The target was a pyrophosphatase from Gammaproteobacteria, or possibly one domain of it. The antibody site was a mostly helical surface mixing many charged side chains with a few hydrophobic ones. All structures and binding outcomes here came from computation, not measurement.

Target sequence: MNTNEFIEAIKIVVRDAAIEDSISLLESPPGRNPSKTTLDLTTFYNRQANDDKEMINKIIESAVDEAIFGLLCVLDGVRAIENEDDKGTLDLYFTKSKSVHLNKDRNLHDIYN

Starting antibody Fv: VH: EVQLQQSGPELVKPGASVKMSCKASGYTFTSRIMHWVKQKPGQGLEWIGYIYPDSGSTKYNEKFKGKATLTSDKSSSTAYMELSSLTSEDSAVYYCARGVYFSYWGQGTLVTVSA VL: DIVMTQSPATLSVTPGDRVSLSCRASQSVGGDLHWYRQKSHESPRLLIKYVNRLHSGIPSRFSGSGSGSDFTLSINSVEPEDVGVYYCQNSVDLLATFGSGTKLEIK

Numbering is sequential along each chain. Antibody residues are marked VH or VL, and unmarked residues belong to the target. Each variant was built on, and compared with, the best design so far: the template.

## Variant 1: VH 31 and 54

VH Ser31→Lys replaced a CDR-H1 residue that only grazed Arg15 and Asp16, while VH Asp54→Glu lengthened a CDR-H2 acid paired with Lys11. The predicted effect was positive, and both mutations entered the template. The lysine formed a salt bridge to Asp65 and lay against Arg15 despite their like charges. The glutamate bridged both Lys11 and Arg15. Longer reach probably helped at one or both positions.

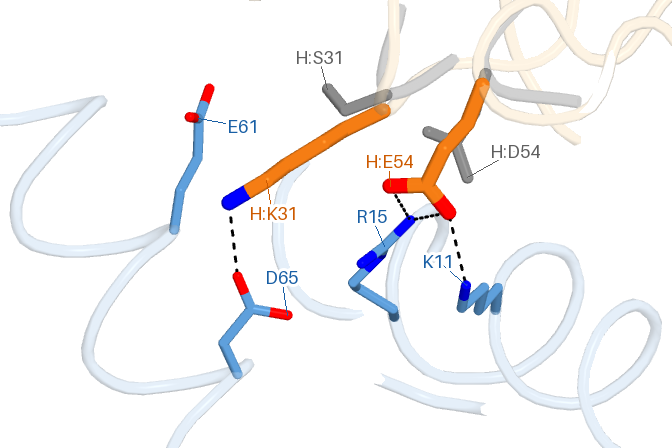
VH Ser31→Lys and Asp54→Glu are shown near Lys11, Arg15, Glu61 and Asp65, with old side chains gray, new ones orange and target residues blue. Only one of the repeated predictions is pictured each time, with dashes for its possible hydrogen bonds; the text goes by what most predictions agree on, which may be fewer bonds.

## Variant 2: VH 50 and 103

VH Tyr50→Leu removed a ring resting on Ile12, and VH Ser103→Thr altered a CDR-H3 residue hydrogen-bonded to Glu20. Together they were predicted to impair binding. Threonine kept the bond, but leucine made no lasting contact and VH Val100 also left Ile12. Poorer coverage of that hydrophobic side chain was the likely cost.

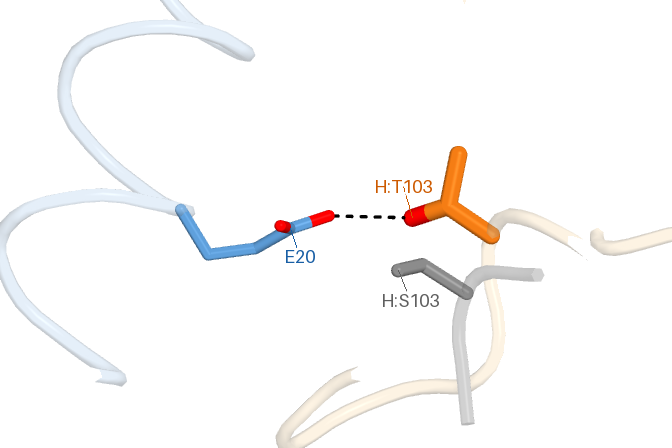
VH Ser103→Thr is shown with Glu20.

## Variant 3: VH 32 and 50

VH Arg32→Lys changed the salt-bridge partner of Asp16 and Glu20, while VH Tyr50→Phe took the hydroxyl off the ring on Ile12. This variant was less likely to bind, by the model. Lysine formed neither bridge, phenylalanine lost Ile12, and VH Lys31 lost Asp65. Either conservative swap could have been responsible.

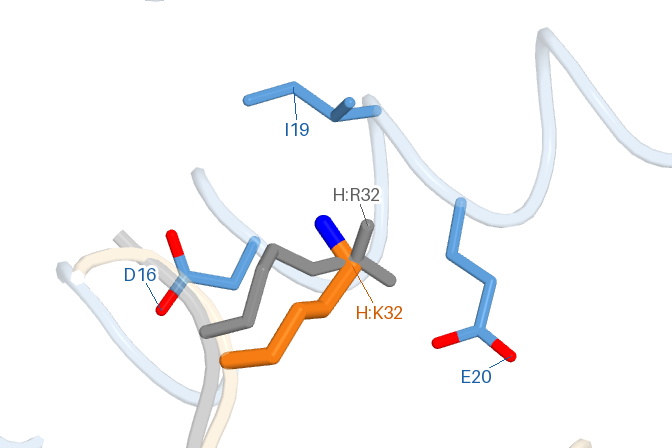
VH Arg32→Lys is shown with Asp16, Ile19 and Glu20.

## Variant 4: VH 32 and 33, VL 94

VH Arg32→Thr revisited the partner of Asp16 and Glu20. VH Ile33→Thr and VL Leu94→Ile changed two residues touching Ile12, the latter also touching Val13. The set was predicted to be tolerated, with no gain, so the template stayed. Those hydrophobic contacts survived while both salt bridges vanished, suggesting that the arginine was dispensable here.

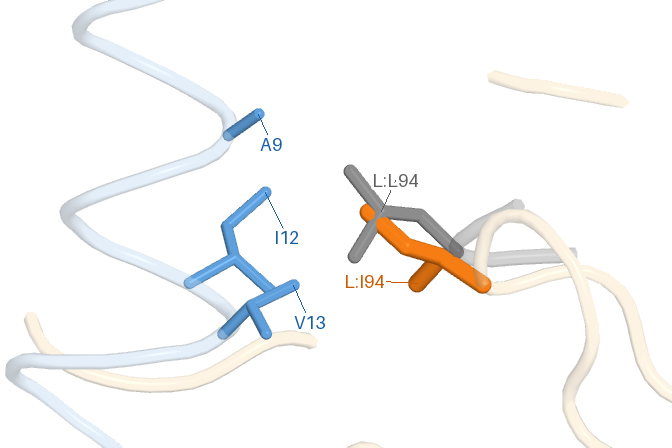
VL Leu94→Ile is shown with Ala9, Ile12 and Val13.

## Variant 5: VH 52 and 101, VL 53

VH Tyr52→Asp removed a ring that lay across Glu8, Lys11 and Ile12 and hydrogen-bonded to Arg15. VH Tyr101→Arg and VL Arg53→Tyr changed two partners of Asp21. The predicted effect was neutral. The aspartate sat unfavorably near Glu8, but the new arginine bridged Asp21 and bonded to the Ala17 backbone, and the new tyrosine met Pro30. Gains may have offset losses.

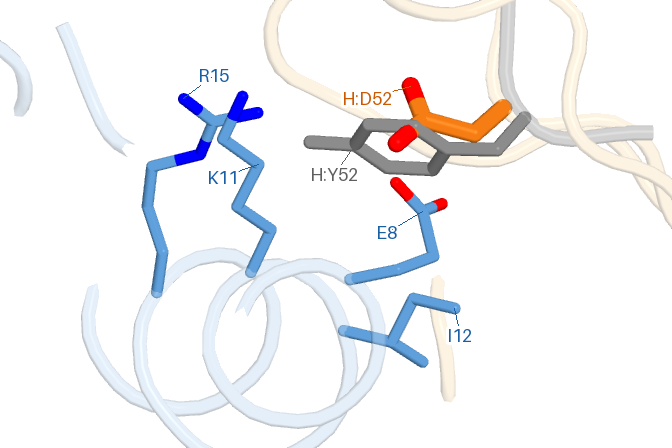
VH Tyr52→Asp is shown with Glu8, Lys11, Ile12 and Arg15.

## Variant 6: VH 26, 27 and 57

VH Gly26→Ser and VH Tyr27→Lys changed CDR-H1 residues with little or no target contact, and VH Ser57→Gly removed a hydroxyl bonded to Glu8. The combination was predicted to be damaging. The new serine bonded to the target's Glu54, but the glycine lost Glu8, VH Thr28 lost Glu61 and VH Lys31 lost Asp65. These losses apparently outweighed the gains.

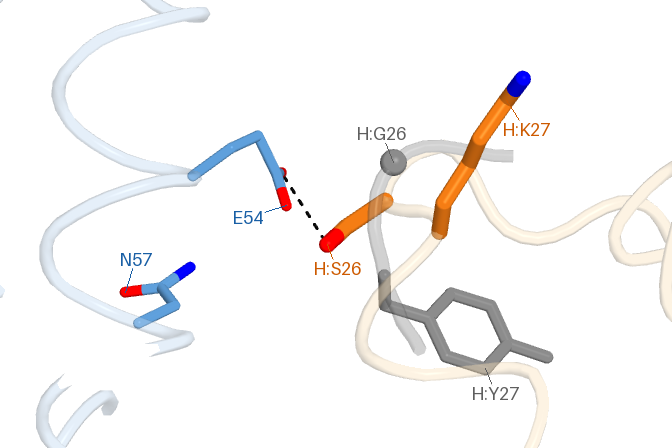
VH Gly26→Ser and Tyr27→Lys are shown with the target's Glu54 and Asn57.

## Variant 7: VL 49 and 50

VL Lys49→Leu replaced a framework residue hydrogen-bonded to Ser24, and VL Tyr50→Arg replaced one that skimmed Ala17 and Asp21. Predicted binding was essentially unchanged. Neither new side chain engaged the target firmly, so the lost bond probably mattered little.

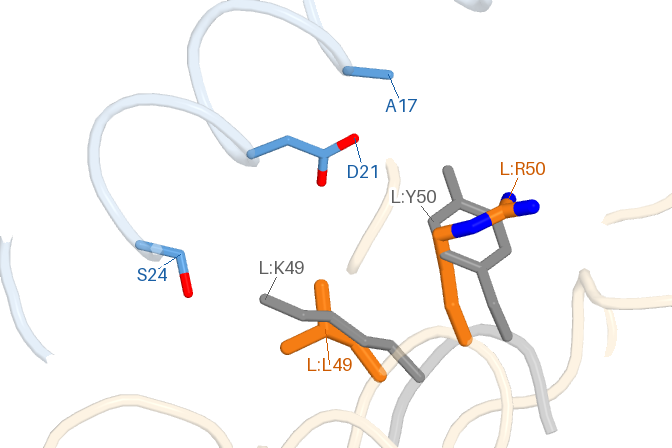
VL Lys49→Leu and Tyr50→Arg are shown with Ala17, Asp21 and Ser24.

## Variant 8: VH 52, 57 and 101

VH Tyr52→Trp enlarged the ring over Lys11 and Ile12, VH Ser57→Ile removed a hydrogen bond donor to Glu8, and VH Tyr101→Glu replaced a residue against Glu20 and Asp21. The predicted effect was strongly negative. No reliable binding arrangement emerged, so the contacts offered no explanation. Crowding, or an acid placed among acids, could have contributed.

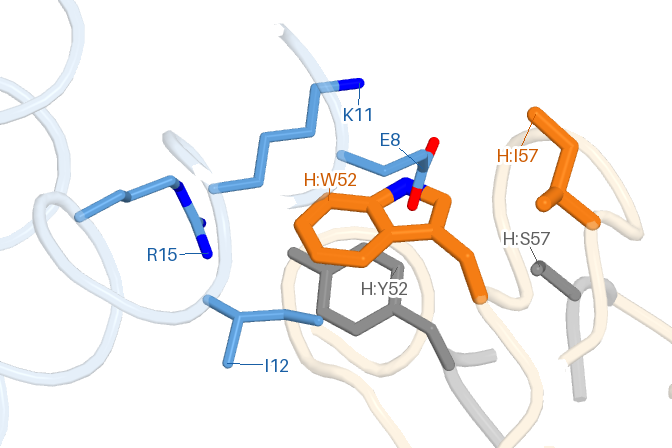
VH Tyr52→Trp and Ser57→Ile are shown with Glu8, Lys11, Ile12 and Arg15.

## Variant 9: VH 26, 55 and 57

VH Gly26→Tyr added bulk at the edge of the interface, while VH Ser55→Asp and VH Ser57→Asn replaced both serines bonded to Glu8. The model judged this variant less likely to bind. The tyrosine added little, both hydrogen bonds disappeared, and the aspartate brought negative charge close to Glu8, probably repelling it.

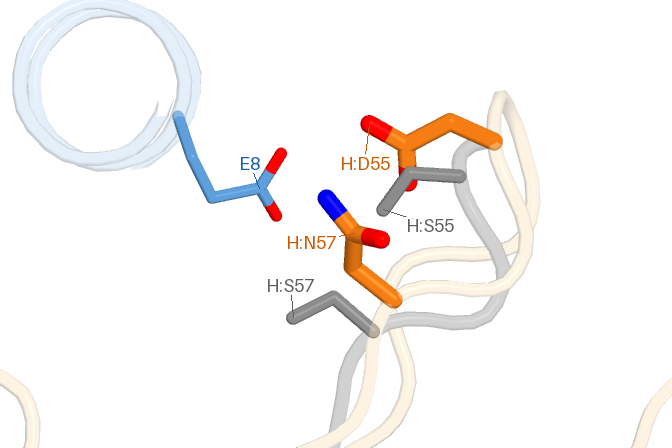
VH Ser55→Asp and Ser57→Asn are shown with Glu8.

## Variant 10: VH 28 and 50

VH Thr28→Asp changed a hydrogen bond partner of Glu61, and VH Tyr50→Met changed the ring on Ile12. The pair was predicted to impair binding. Neither replacement held a contact, and VH Lys31 again lost Asp65. Aspartate is a poor partner for glutamate, and methionine, like leucine and phenylalanine before it, failed to stay on Ile12.

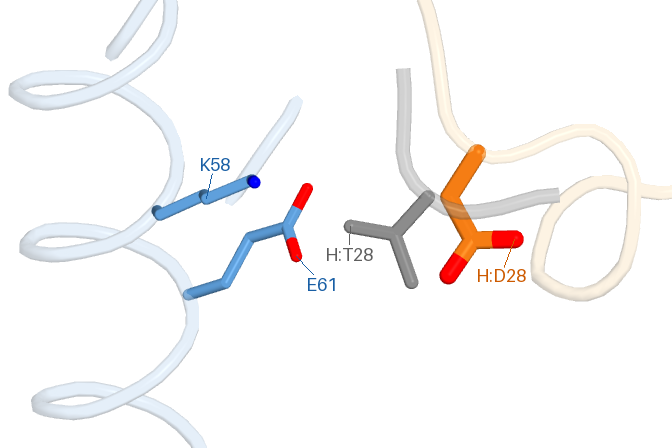
VH Thr28→Asp is shown with Lys58 and Glu61.

## Variant 11: VH 52 and 54

VH Tyr52→Asn and VH Glu54→Ser shortened two residues that each contacted Lys11 and Arg15. This was predicted to be severely damaging. The model could not place the antibody with confidence. Losing the ring and the charge together may have left that basic patch without a partner.

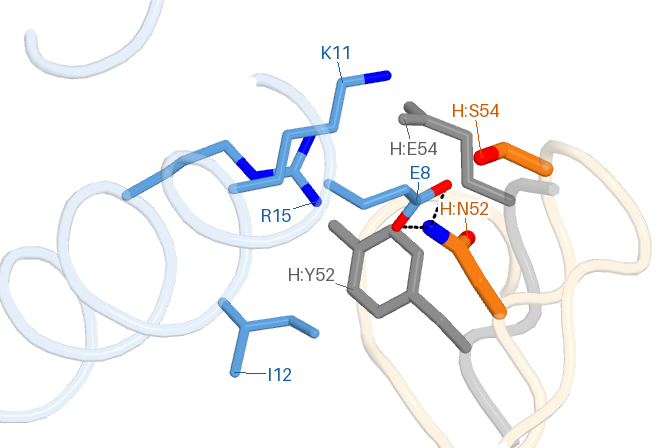
VH Tyr52→Asn and Glu54→Ser are shown with Glu8, Lys11, Ile12 and Arg15.

## Variant 12: VH 104, VL 56

VH Tyr104→Arg replaced a CDR-H3 residue that brushed Glu27, and VL Ser56→Ala trimmed a CDR-L2 residue against Ser28. The pair was predicted to be advantageous and was carried into the template. The arginine formed a salt bridge with Glu27, while the alanine settled against Ser24. The new charge pair was the likelier cause, though neither mutation was tested alone.

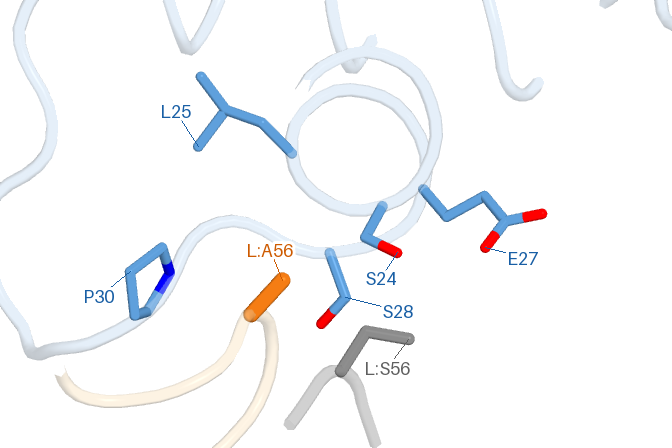
VL Ser56→Ala is shown with Ser24, Leu25, Glu27, Ser28 and Pro30.

## Variant 13: VH 52, VL 54

VH Tyr52→Arg replaced the ring contacting Lys11, Ile12 and Arg15, and VL Leu54→Asn changed a residue in faint contact with Pro30. Predicted binding was greatly impaired. With no trustworthy complex to inspect, repulsion of the arginine by Lys11 and Arg15 remained only a plausible guess.

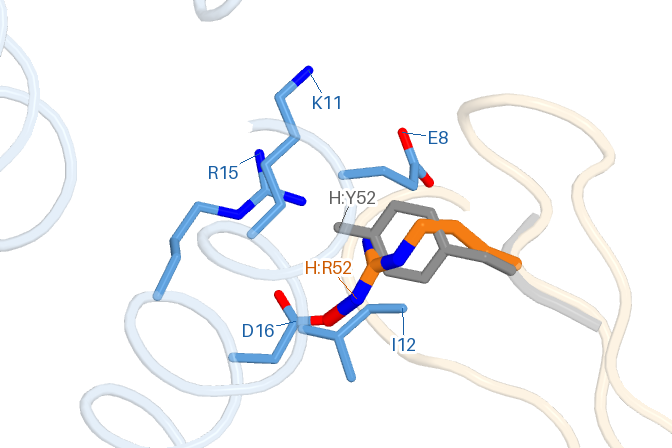
VH Tyr52→Arg is shown with Glu8, Lys11, Ile12, Arg15 and Asp16.

## Variant 14: VH 98, VL 56

VH Arg98→Ile removed a salt-bridge partner of Glu20, and VL Ala56→Asp changed the residue resting on Ser24. Both together were predicted to be tolerated, and the template stood. Isoleucine made no stable contact, but aspartate hydrogen-bonded to Ser24 and the Leu25 backbone, perhaps compensating.

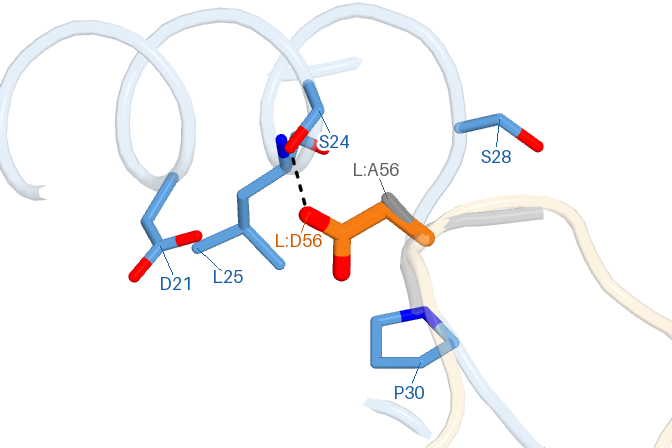
VL Ala56→Asp is shown with Asp21, Ser24, Leu25, Ser28 and Pro30.

## Variant 15: VH 54, VL 55

VH Glu54→Leu neutralized the partner of Lys11 and Arg15, while VL His55→Gly removed a side chain loosely touching Glu20 and Ser24. The variant was far less likely to bind, by the model. Leucine touched Lys11 but could form no salt bridge, glycine contacted nothing steadily, and two bonds from CDR-H1 to Asp16 were lost. Together with variant 11, this suggested that VH 54 needed its negative charge.

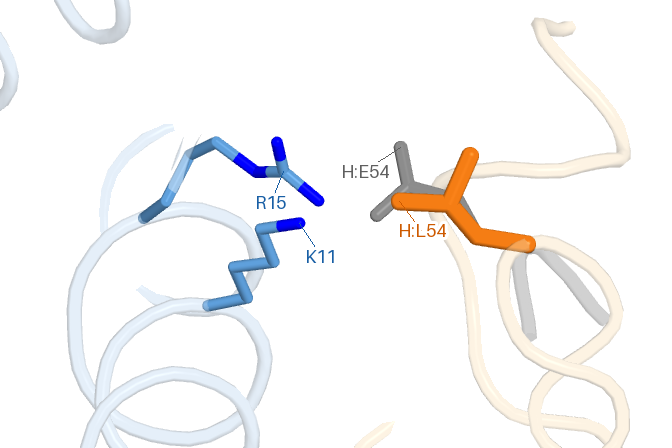
VH Glu54→Leu is shown with Lys11 and Arg15.

## Variant 16: VH 52 and 104, VL 55

VH Tyr52→Trp again enlarged the ring by Lys11 and Ile12, VH Arg104→Asn removed the partner of Glu27, and VL His55→Glu changed a residue near Glu20. The predicted effect was sharply negative. No dependable complex was obtained. Extra bulk, a lost charge pair and acid repulsion were all possible causes.

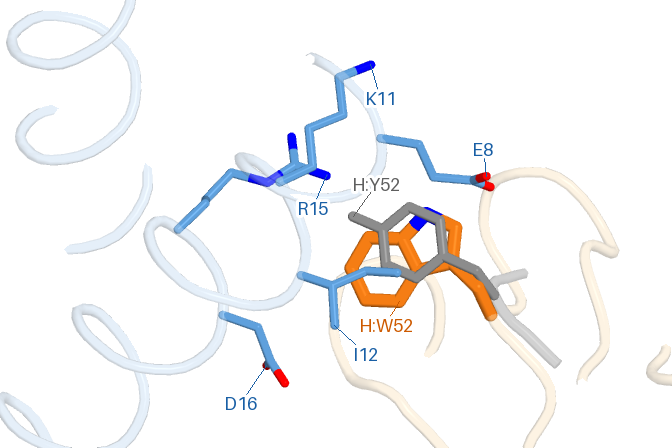
VH Tyr52→Trp is shown with Glu8, Lys11, Ile12, Arg15 and Asp16.

## Variant 17: VH 52 and 55

VH Tyr52→Phe removed the hydroxyl from the ring bonded to Arg15, and VH Ser55→Gln lengthened a partner of Glu8. The predicted effect was neutral. Both hydrogen bonds went, but phenylalanine still lay across Glu8, Lys11 and Ile12, suggesting that neither bond was essential.

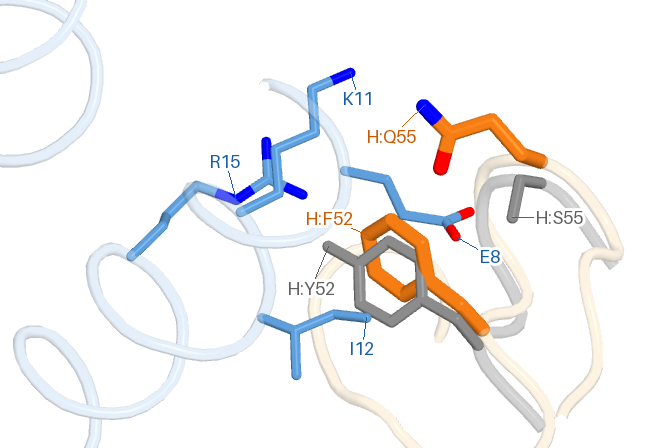
VH Tyr52→Phe and Ser55→Gln are shown with Glu8, Lys11, Ile12 and Arg15.

## Variant 18: VL 50, 55 and 94

VL Tyr50→His changed a residue without stable contact, VL His55→Tyr one that grazed Glu20 and Ser24, and VL Leu94→Arg one on Ile12 and Val13. The trio was predicted to improve binding and became the template. The histidine stayed clear of the target, while the tyrosine packed against Glu20 and Ser24 and hydrogen-bonded to Glu20. The arginine kept both hydrophobic contacts and added Ala9, probably through its long aliphatic stem. Either set of new contacts could explain the gain.

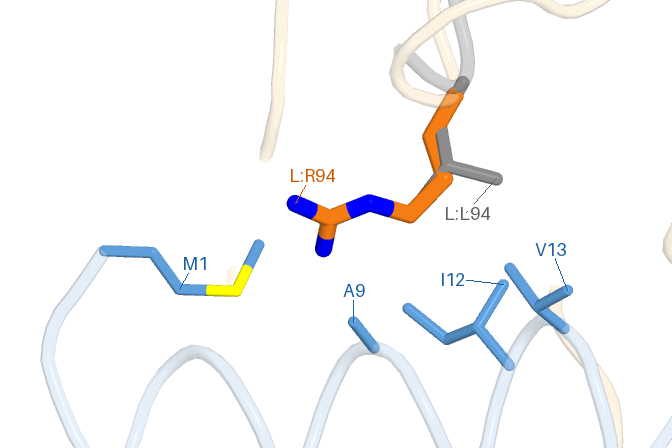
VL Leu94→Arg is shown with Met1, Ala9, Ile12 and Val13.

## What this target wants

The best design combined the mutations of variants 1, 12 and 18. It was far more likely to bind than the starting antibody, by the model, and its interface was predicted with confidence.

Final sequence: VH: EVQLQQSGPELVKPGASVKMSCKASGYTFTKRIMHWVKQKPGQGLEWIGYIYPESGSTKYNEKFKGKATLTSDKSSSTAYMELSSLTSEDSAVYYCARGVYFSRWGQGTLVTVSA VL: DIVMTQSPATLSVTPGDRVSLSCRASQSVGGDLHWYRQKSHESPRLLIKHVNRLYAGIPSRFSGSGSGSDFTLSINSVEPEDVGVYYCQNSVDRLATFGSGTKLEIK

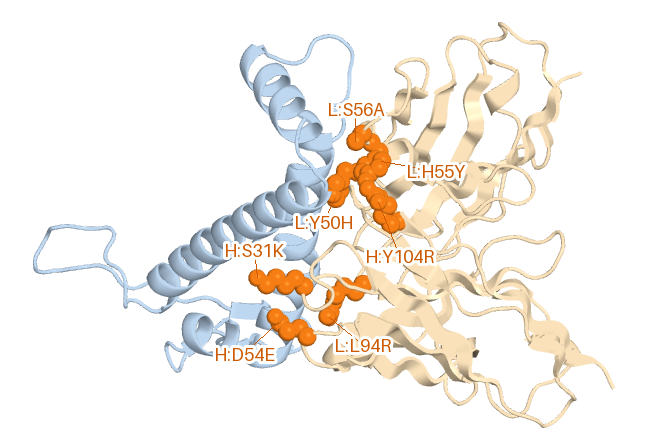
The final complex is shown with the target pale blue, the antibody pale orange and side chains that differ from the start as orange spheres.

Although mutations were never tested singly, the predictions favored matching local charge: glutamate at VH 54 for Lys11 and Arg15, lysine at VH 31 for Asp65, and arginine at VH 104 for Glu27. They also favored covering Ile12, with tyrosine at VH 50, tyrosine or phenylalanine at VH 52, and a side chain with a nonpolar stretch at VL 94. Hydroxyl groups suited the target's acids: threonine at VH 28 for Glu61, serine at VH 57 for Glu8, and tyrosine at VL 55 for Glu20.

The predictions argued against neutralizing VH 54, replacing VH Tyr50, or putting tryptophan or arginine at VH 52. Most variants that placed a new acid beside a target acid also fared worse. The arginines at VH 32 and VH 98 were replaceable in some combinations, a reminder that not every modelled salt bridge is essential.